The target is an Lsm14-like N-terminal domain-containing protein from Rotaria, possibly just one domain of it: MSFENFVNWTVSIDCGSTIGNYQGQIKSVDGINQRLTLKNAFHNGILIDQDGSNNVTIKAKDIIDLNLLSQPGSLFQLPKTIHKKIIS

The starting binder is a nanobody: QVQLVESGGGLVQSGDSLRLSCTASGRTLNILAMGWYRQAPGKRRELVADIFNNGDIRYADSVKGRFTISRDNTKDTVYLQMNSLKPEDTAVYYCNAYIIRTLLEYWGKGTQVTVSS

Predicted structure:
Amino acid sequence: MSFENFVNWTVSIDCGSTIGNYQGQIKSVDGINQRLTLKNAFHNGILIDQDGSNNVTIKAKDIIDLNLLSQPGSLFQLPKTIHKKIIS
Amino acid sequence: QVQLVESGGGLVQSGDSLRLSCTASGRTLNILAMGWYRQAPGKRRELVADIFNNGDIRYADSVKGRFTISRDNTKDTVYLQMNSLKPEDTAVYYCNAYIIRTLLEYWGKGTQVTVSS
């Protein structure tokens, strides 16, 4: 069970300037096929809606960096643009 | 080809200290987390300590206050400082790492720690 310990962690994933950034909770990690699926996912700050799903599957080769934002059950929530401007 | 190499195990007496180290080598760019697990004969492998790339740290309750995990800020090396060792800490200690580039978990071969009374 490779990355299964990170299921439900909130993460930020940098995929470079062309693809951009994803944020959400890890739903599953498929190390065999080198894919990671997020739920409740945002792409460049916009909630993903793919056939009614807020999920996205990201290829490992497209990931430049992955940052852990909060553990499951943490009070940390998905990013809010207004908070970034106020808090920074 | 990622390899994890542990060192620092050995035979010590109760109350002694040991420092374990683990270095990840190969294609290790962007490590998400590294940690230490241990397995005593006849028991399940259990978490000892983890350190995550956001700086969060976890300890097993049985080692809290006695063990300290740390990471070399410049390299892919994790350390476990084990103080006030007890016979109950006797186990094979395994390093693990989660590598972003491969989305896989890797394990070292383990290092024996034996604490005599």
């Amino acid at each position: 069970m490779s990355f299964e310990n990170f299921v439900n962690w909130t993460v930020s994933i940098d995929c470079g300037s062309t693809i951009g950034n994803y944020q959400g909770q890890i739903k599953s990690v498929d190390g065999i096929n080198q894919r990671l699926t997020l739920k409740n996912a945002f792409h460049n700050g916009i909630l993903i809606d793919q056939d009614g799903s807020n999920n996205v599957t990201i290829k490992a080769k497209d990931i430049i960096d992955l940052n852990l934002l909060s553990q499951p059950g943490s009070l940390f929530q998905l990013p809010k643009t207004i908070h970034k401007k106020i808090i920074s | 080809q990622v390899q994890l190499v542990e060192s620092g195990g050995g035979l010590v007496q109760s109350g002694d200290s040991l420092r374990l180290s683990c270095t990840a080598s190969g294609r290790t760019l962007n490590i998400l987390a590294m940690g230490w697990y241990r397995q005593a004969p006849g028991k399940r492998r259990e978490l000892v300590a983890d350190i995550f790339n956001n700086g969060d740290i976890r300890y097993a309750d049985s080692v809290k206050g006695r063990f300290t995990i740390s990471r070399d800020n410049t390299k892919d090396t994790v350390y476990l400082q084990m103080n006030s060792l007890k016979p109950e800490d006797t186990a094979v200690y395994y390093c693990n790492a989660y590598i972003i580039r491969t989305l896989l978990e890797y394990w070292g071969k383990g290092t024996q720690v034996t604490v005599s009374s």

The site joins the target's N-terminal Phe3 and Phe6 to strand residues including Leu36, Leu66 and Leu68. All three binding loops of the nanobody, CDR1 to CDR3, reach it. Mutations are always in the binder, and numbering is sequential along each chain, not by an antibody scheme. All structures and binding outcomes here are computational estimates, and none has been measured.

## Design 1

Problem: What happens when CDR2's Asn53Leu joins CDR3's Tyr98Glu and Leu103Phe?

Solution: Predicted affinity decreases sharply, and no reliable pose emerges. Asn53 had hydrogen-bonded to the target's backbone, while Tyr98 and Leu103 covered hydrophobic surface. Lost bonds, buried charge or crowding could each contribute. The starting nanobody remains the current lead.

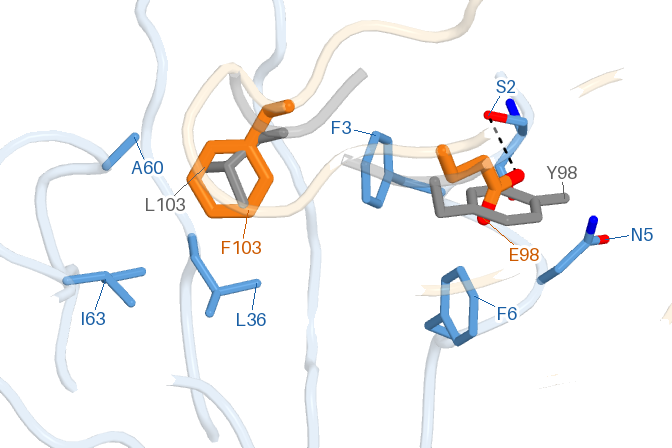
Leu103Phe and Tyr98Glu near target Phe3 and Phe6, with old side chains gray, new ones orange and target residues blue. Dashes in these pictures mark polar contacts in a single prediction; the discussion ignores those that don't recur across predictions.

## Design 2

Problem: How about Leu32Glu in CDR1, with Asn53Gly and Asn54Gln in CDR2?

Solution: These are expected to hurt badly. The pose is uncertain, but glutamate plausibly suits target Phe3, Phe6 and Leu68 less than leucine does. Both replaced asparagines had also bonded to the target's backbone, so the causes are inseparable.

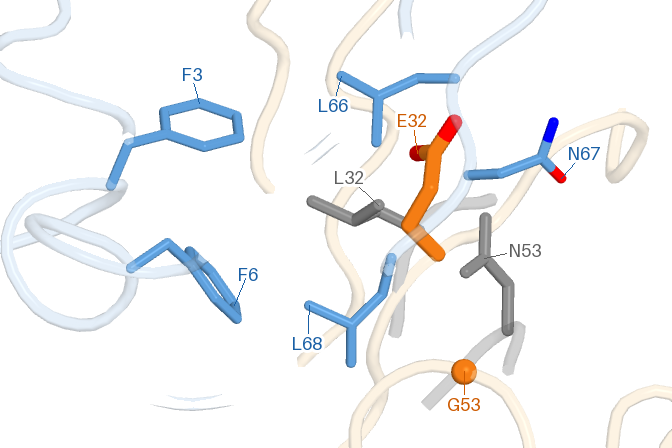
Leu32Glu and Asn53Gly near target Phe3, Phe6 and Leu68.

## Design 3

Problem: What does Asn54Phe do alone?

Solution: Predicted affinity decreases. The ring still touches target Leu68 but cannot hydrogen-bond to its backbone, and binder Asn53 loses its bond there too. A new bond from binder Asn30 to target Ile64 apparently cannot compensate.

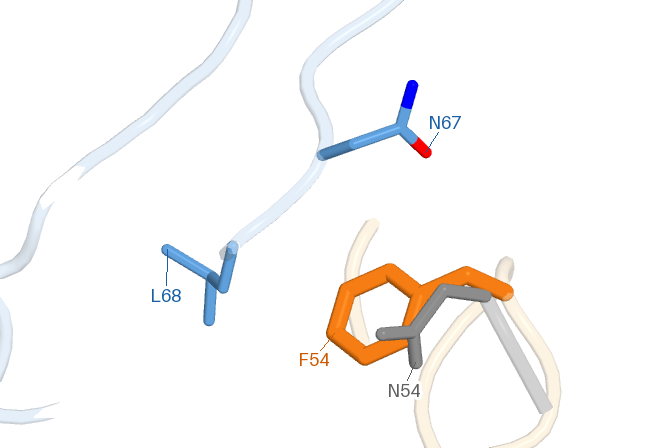
Asn54Phe near target Asn67 and Leu68, with the old binder laid onto the new pose.

## Design 4

Problem: And Asn53Leu by itself?

Solution: This is expected to be a weaker binder, with no dependable pose. Leucine resembles asparagine in size, but lacks the amide that bonded to the backbone of target Leu66 and Leu68, which probably explains the loss.

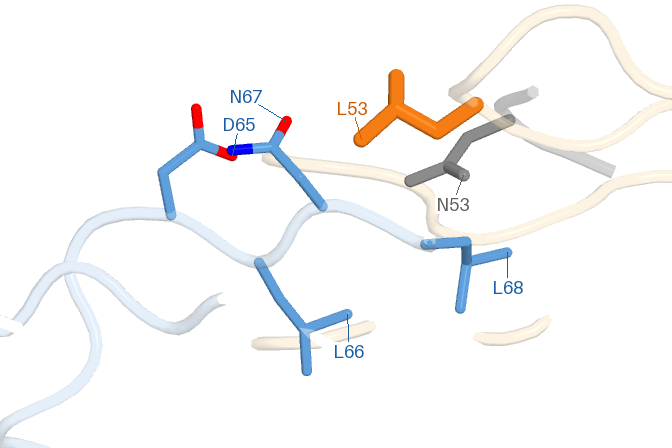
Asn53Leu beside target Asp65 through Leu68.

## Design 5

Problem: Further along CDR2, what comes of Asp56Met?

Solution: It is expected to help, and enters the current lead. A hydrogen bond to target Gln71 gives way to packing against target Trp9. Flexible, nonpolar methionine suits an aromatic face, apparently outweighing some contacts lost elsewhere. Binder Asn30 also gains a bond to the backbone of target Ile64.

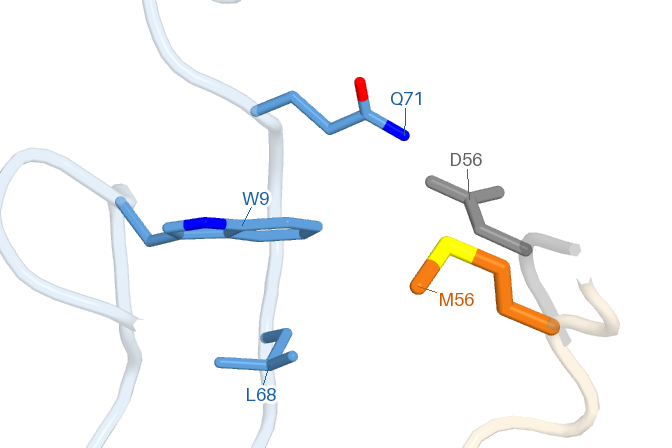
Asp56Met with target Trp9, Leu68 and Gln71.

## Design 6

Problem: Does adding a charge through Asn54Asp matter?

Solution: Predicted affinity is essentially unchanged, and Asn54 stays. Aspartate loses the backbone bond to target Leu68 and only grazes that residue and its neighbor Asn67, suggesting that this bond is dispensable here.

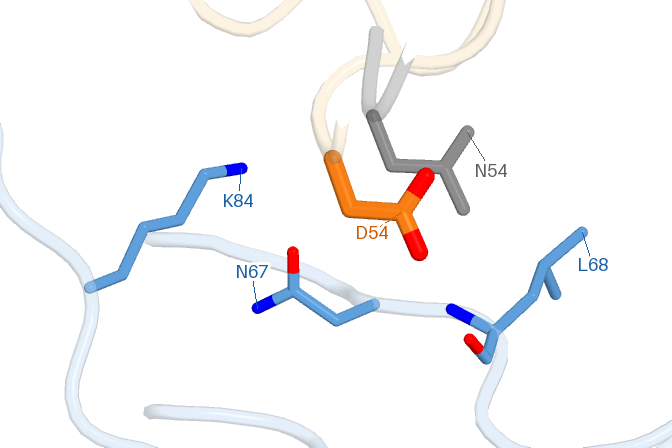
Asn54Asp with target Asn67, Leu68 and Lys84.

## Design 7

Problem: What follows from Asn30Phe in CDR1, plus Ile99His and Leu103Pro in CDR3?

Solution: A much weaker binder is expected, without a trustworthy pose. Ile99 had hardly any contact, so likelier causes are losing Asn30's bond to target Ile64 and Leu103's packing among target Phe3, Leu36 and Ala60. Proline may also distort the loop.

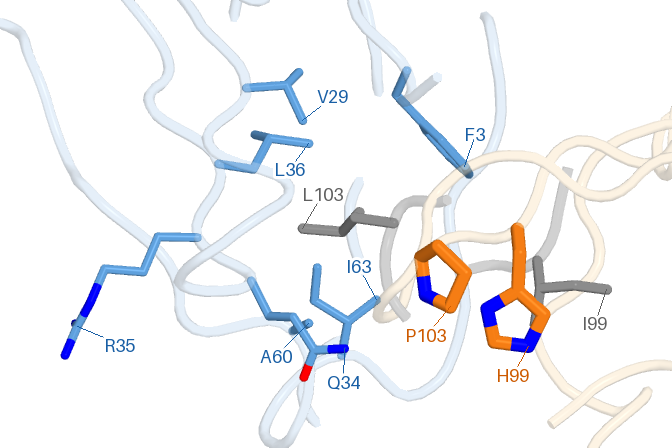
Leu103Pro and Ile99His laid onto the earlier pose, near target Phe3, Leu36 and Ala60.

## Design 8

Problem: What if Leu103Ser is the only mutation?

Solution: Predicted affinity decreases steeply, and the binder cannot be placed reliably. Leucine had nestled among target Phe3, Gln34, Arg35, Leu36 and Ala60. Small, polar serine presumably leaves that pocket unfilled, pointing to Leu103 as an anchor.

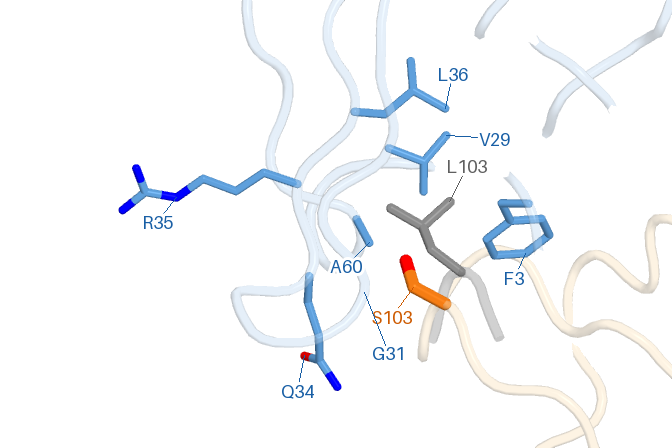
Leu103Ser among target Phe3, Gln34, Leu36 and Ala60.

## Design 9

Problem: How does Leu32Val fare in CDR1?

Solution: It is expected to hurt. Valine keeps contact with target Phe3, Leu66 and Leu68 but misses Phe6. Although binder Leu103 gains contacts, reach at position 32 seems to matter more.

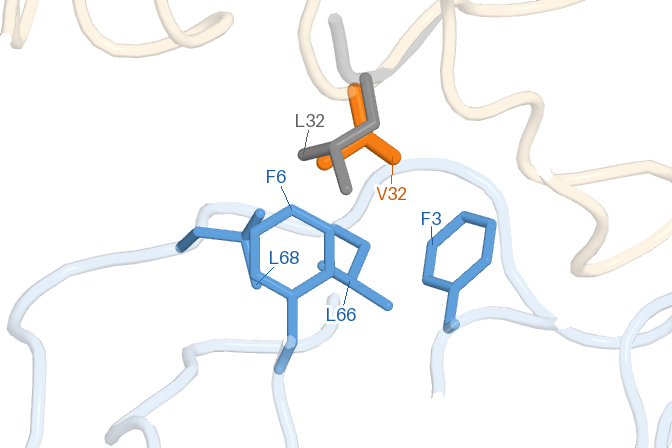
Leu32Val with target Phe3, Phe6, Leu66 and Leu68.

## Design 10

Problem: Within CDR3, what do Tyr98Val, Leu103Pro and Leu104Ile do together?

Solution: They are expected to hurt greatly, and yield no convincing pose. Tyr98 had rested against target Phe3 and Phe6, and Leu104 against target Gly31. Losing the Leu103 anchor could suffice, though its share is not isolated.

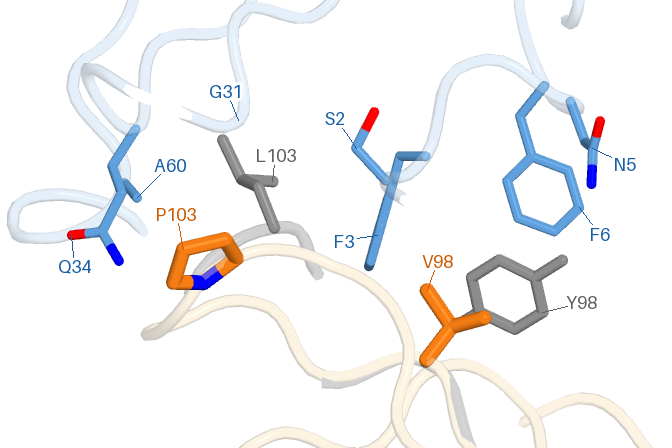
Leu103Pro and Tyr98Val laid onto the earlier pose, near target Phe3, Phe6 and Ala60.

## Design 11

Problem: Which way does CDR3's Ile100Gln move the prediction?

Solution: Predicted affinity decreases. Glutamine adds a hydrogen bond to the backbone of target Leu66 but gives up isoleucine's contact with target Ile63. The bond may not repay the cost of taking a polar group out of water.

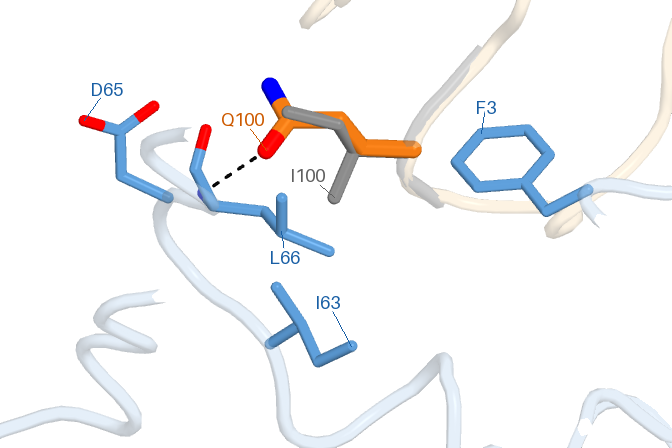
Ile100Gln near target Ile63, Asp65 and Leu66.

## Design 12

Problem: What about Glu105Ala, late in CDR3?

Solution: This is expected to be a stronger binder and becomes the current lead. Alanine still touches target Met1, but a backbone-to-backbone hydrogen bond with it disappears. The contacts do not explain the gain.

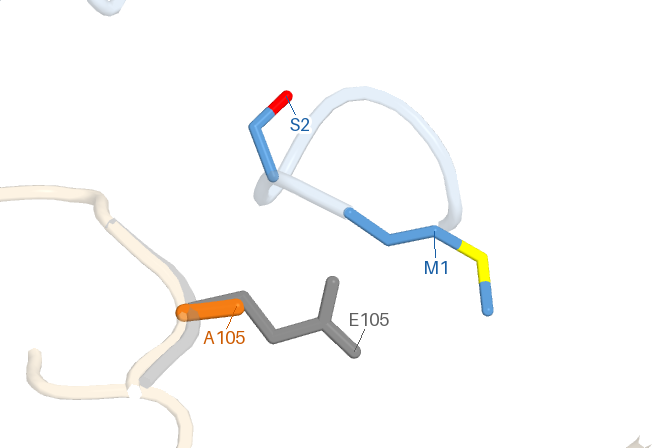
Glu105Ala beside target Met1 and Ser2.

## Design 13

Problem: How do Leu32Phe, CDR3's Arg101Gln and the reversal Ala105Glu combine?

Solution: Predicted affinity increases, and all three carry forward. Phe32 keeps leucine's contacts and adds target Val11, Asn67 and Leu68. Position 101 remains peripheral, while Glu105 restores the backbone bond to target Met1. The ring's broader coverage is a plausible cause, but is not tested alone.

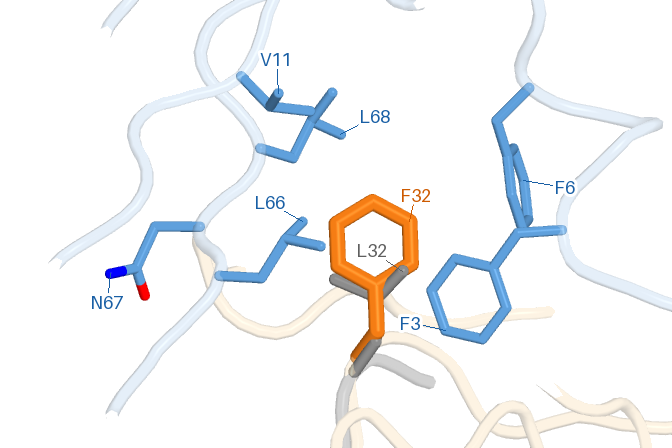
Leu32Phe among target Phe3, Phe6, Val11 and Leu68.

## Design 14

Problem: What should we expect from Asn30His, Phe32Trp and Leu103Phe?

Solution: Predicted affinity decreases greatly. His30 loses asparagine's bonds to target Ile64 and Asp65. Trp32 bonds to the backbone of target Leu66 but leaves target Val11 and Asn67. Phe103 touches more residues, yet may crowd its pocket: extra contacts need not mean a better fit.

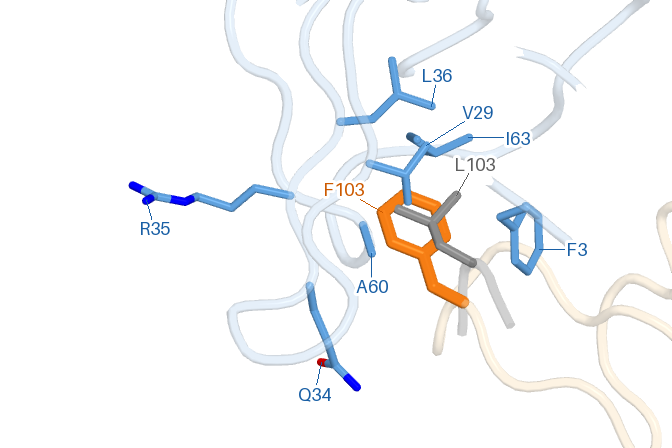
Leu103Phe among target Phe3, Val29, Leu36 and Ile63.

## Design 15

Problem: Where do CDR1's Leu29Tyr and CDR3's Tyr98Leu and Glu105Ala take us?

Solution: Together they are expected to help, and join the current lead. Leu98 loses tyrosine's bond to target Asn5, keeps both target phenylalanines and adds target Met1 and Ser2. Ala105 shifts to target Ser2, while binder Ala33 and framework Tyr37 engage Met1. Tyr29 makes no lasting contact. The target's N-terminus may settle more snugly, though no single mutation can be credited.

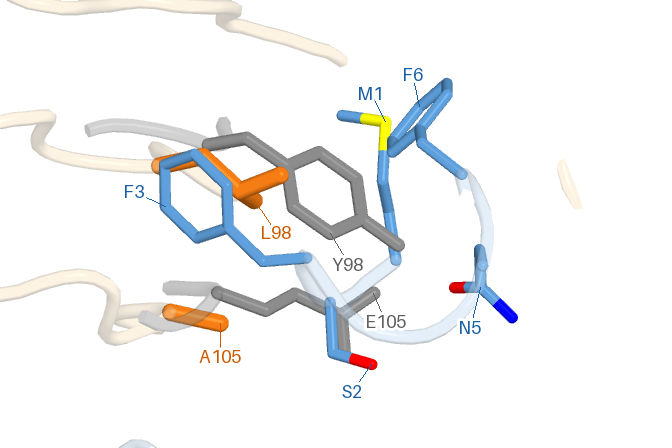
Tyr98Leu and Glu105Ala near target Met1, Ser2, Phe3 and Phe6.

## Design 16

Problem: What results from Phe32Val, Leu98Tyr and Ile100Tyr?

Solution: This is expected to be a far weaker binder. Val32 misses target Phe6, while Tyr98 regains target Asn5. Tyr100 bonds to the backbone of target Ile64 as binder Asn30 lets go of it. Target Met1 also loses its contact with binder Ala33 and its bond to binder Tyr37. The losses seemingly outweigh the gains.

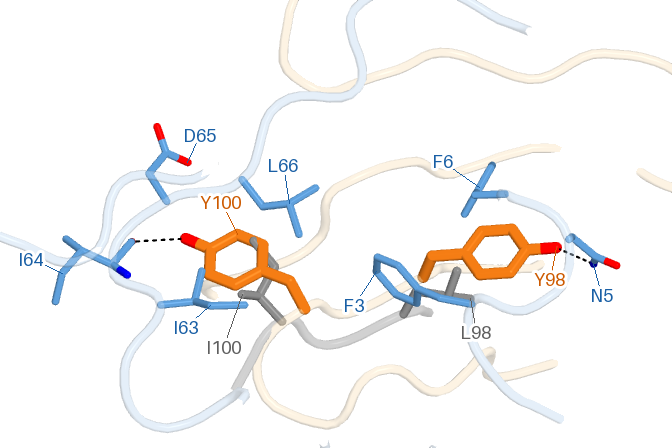
Ile100Tyr and Leu98Tyr near target Phe3, Asn5, Ile64 and Leu66.

## What this target wants

The best overall is design 15, expected to be a much stronger binder than the start, with a confidently modelled interface. It carries Leu29Tyr, Leu32Phe, Asp56Met, Tyr98Leu, Arg101Gln and Glu105Ala.

Its sequence: QVQLVESGGGLVQSGDSLRLSCTASGRTYNIFAMGWYRQAPGKRRELVADIFNNGMIRYADSVKGRFTISRDNTKDTVYLQMNSLKPEDTAVYYCNALIIQTLLAYWGKGTQVTVSS

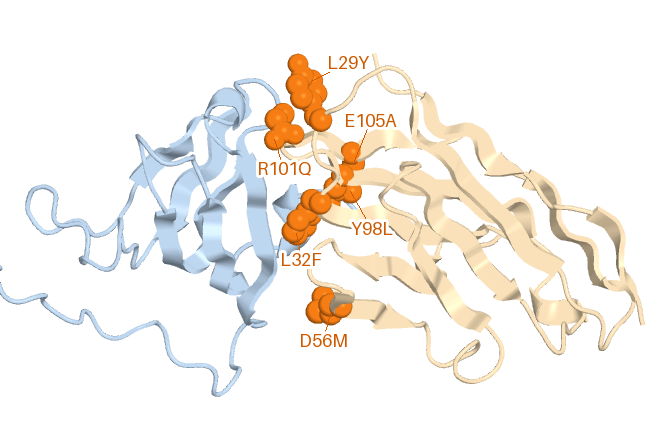
The final complex, with the target pale blue, the binder pale orange and changed side chains as orange spheres.

The predictions favor well-fitted hydrophobic side chains around target Phe3 and Phe6: leucine at binder position 103, a long-reaching residue such as phenylalanine at 32, and perhaps leucine at 98, the latter two choices supported only in combinations. They also favor Ile100 against target Ile63, Met56 against target Trp9, and small Ala105 by the target's N-terminus.

Along the target strand from Ile64 to Leu68, they favor hydrogen-bonding partners at binder Asn53 and probably Asn30, while position 54 tolerates aspartate. They discourage shortening 32, placing serine at 103 or glutamine at 100, and making 53 or 54 hydrophobic. Every design that replaces Leu103 is expected to bind far more weakly.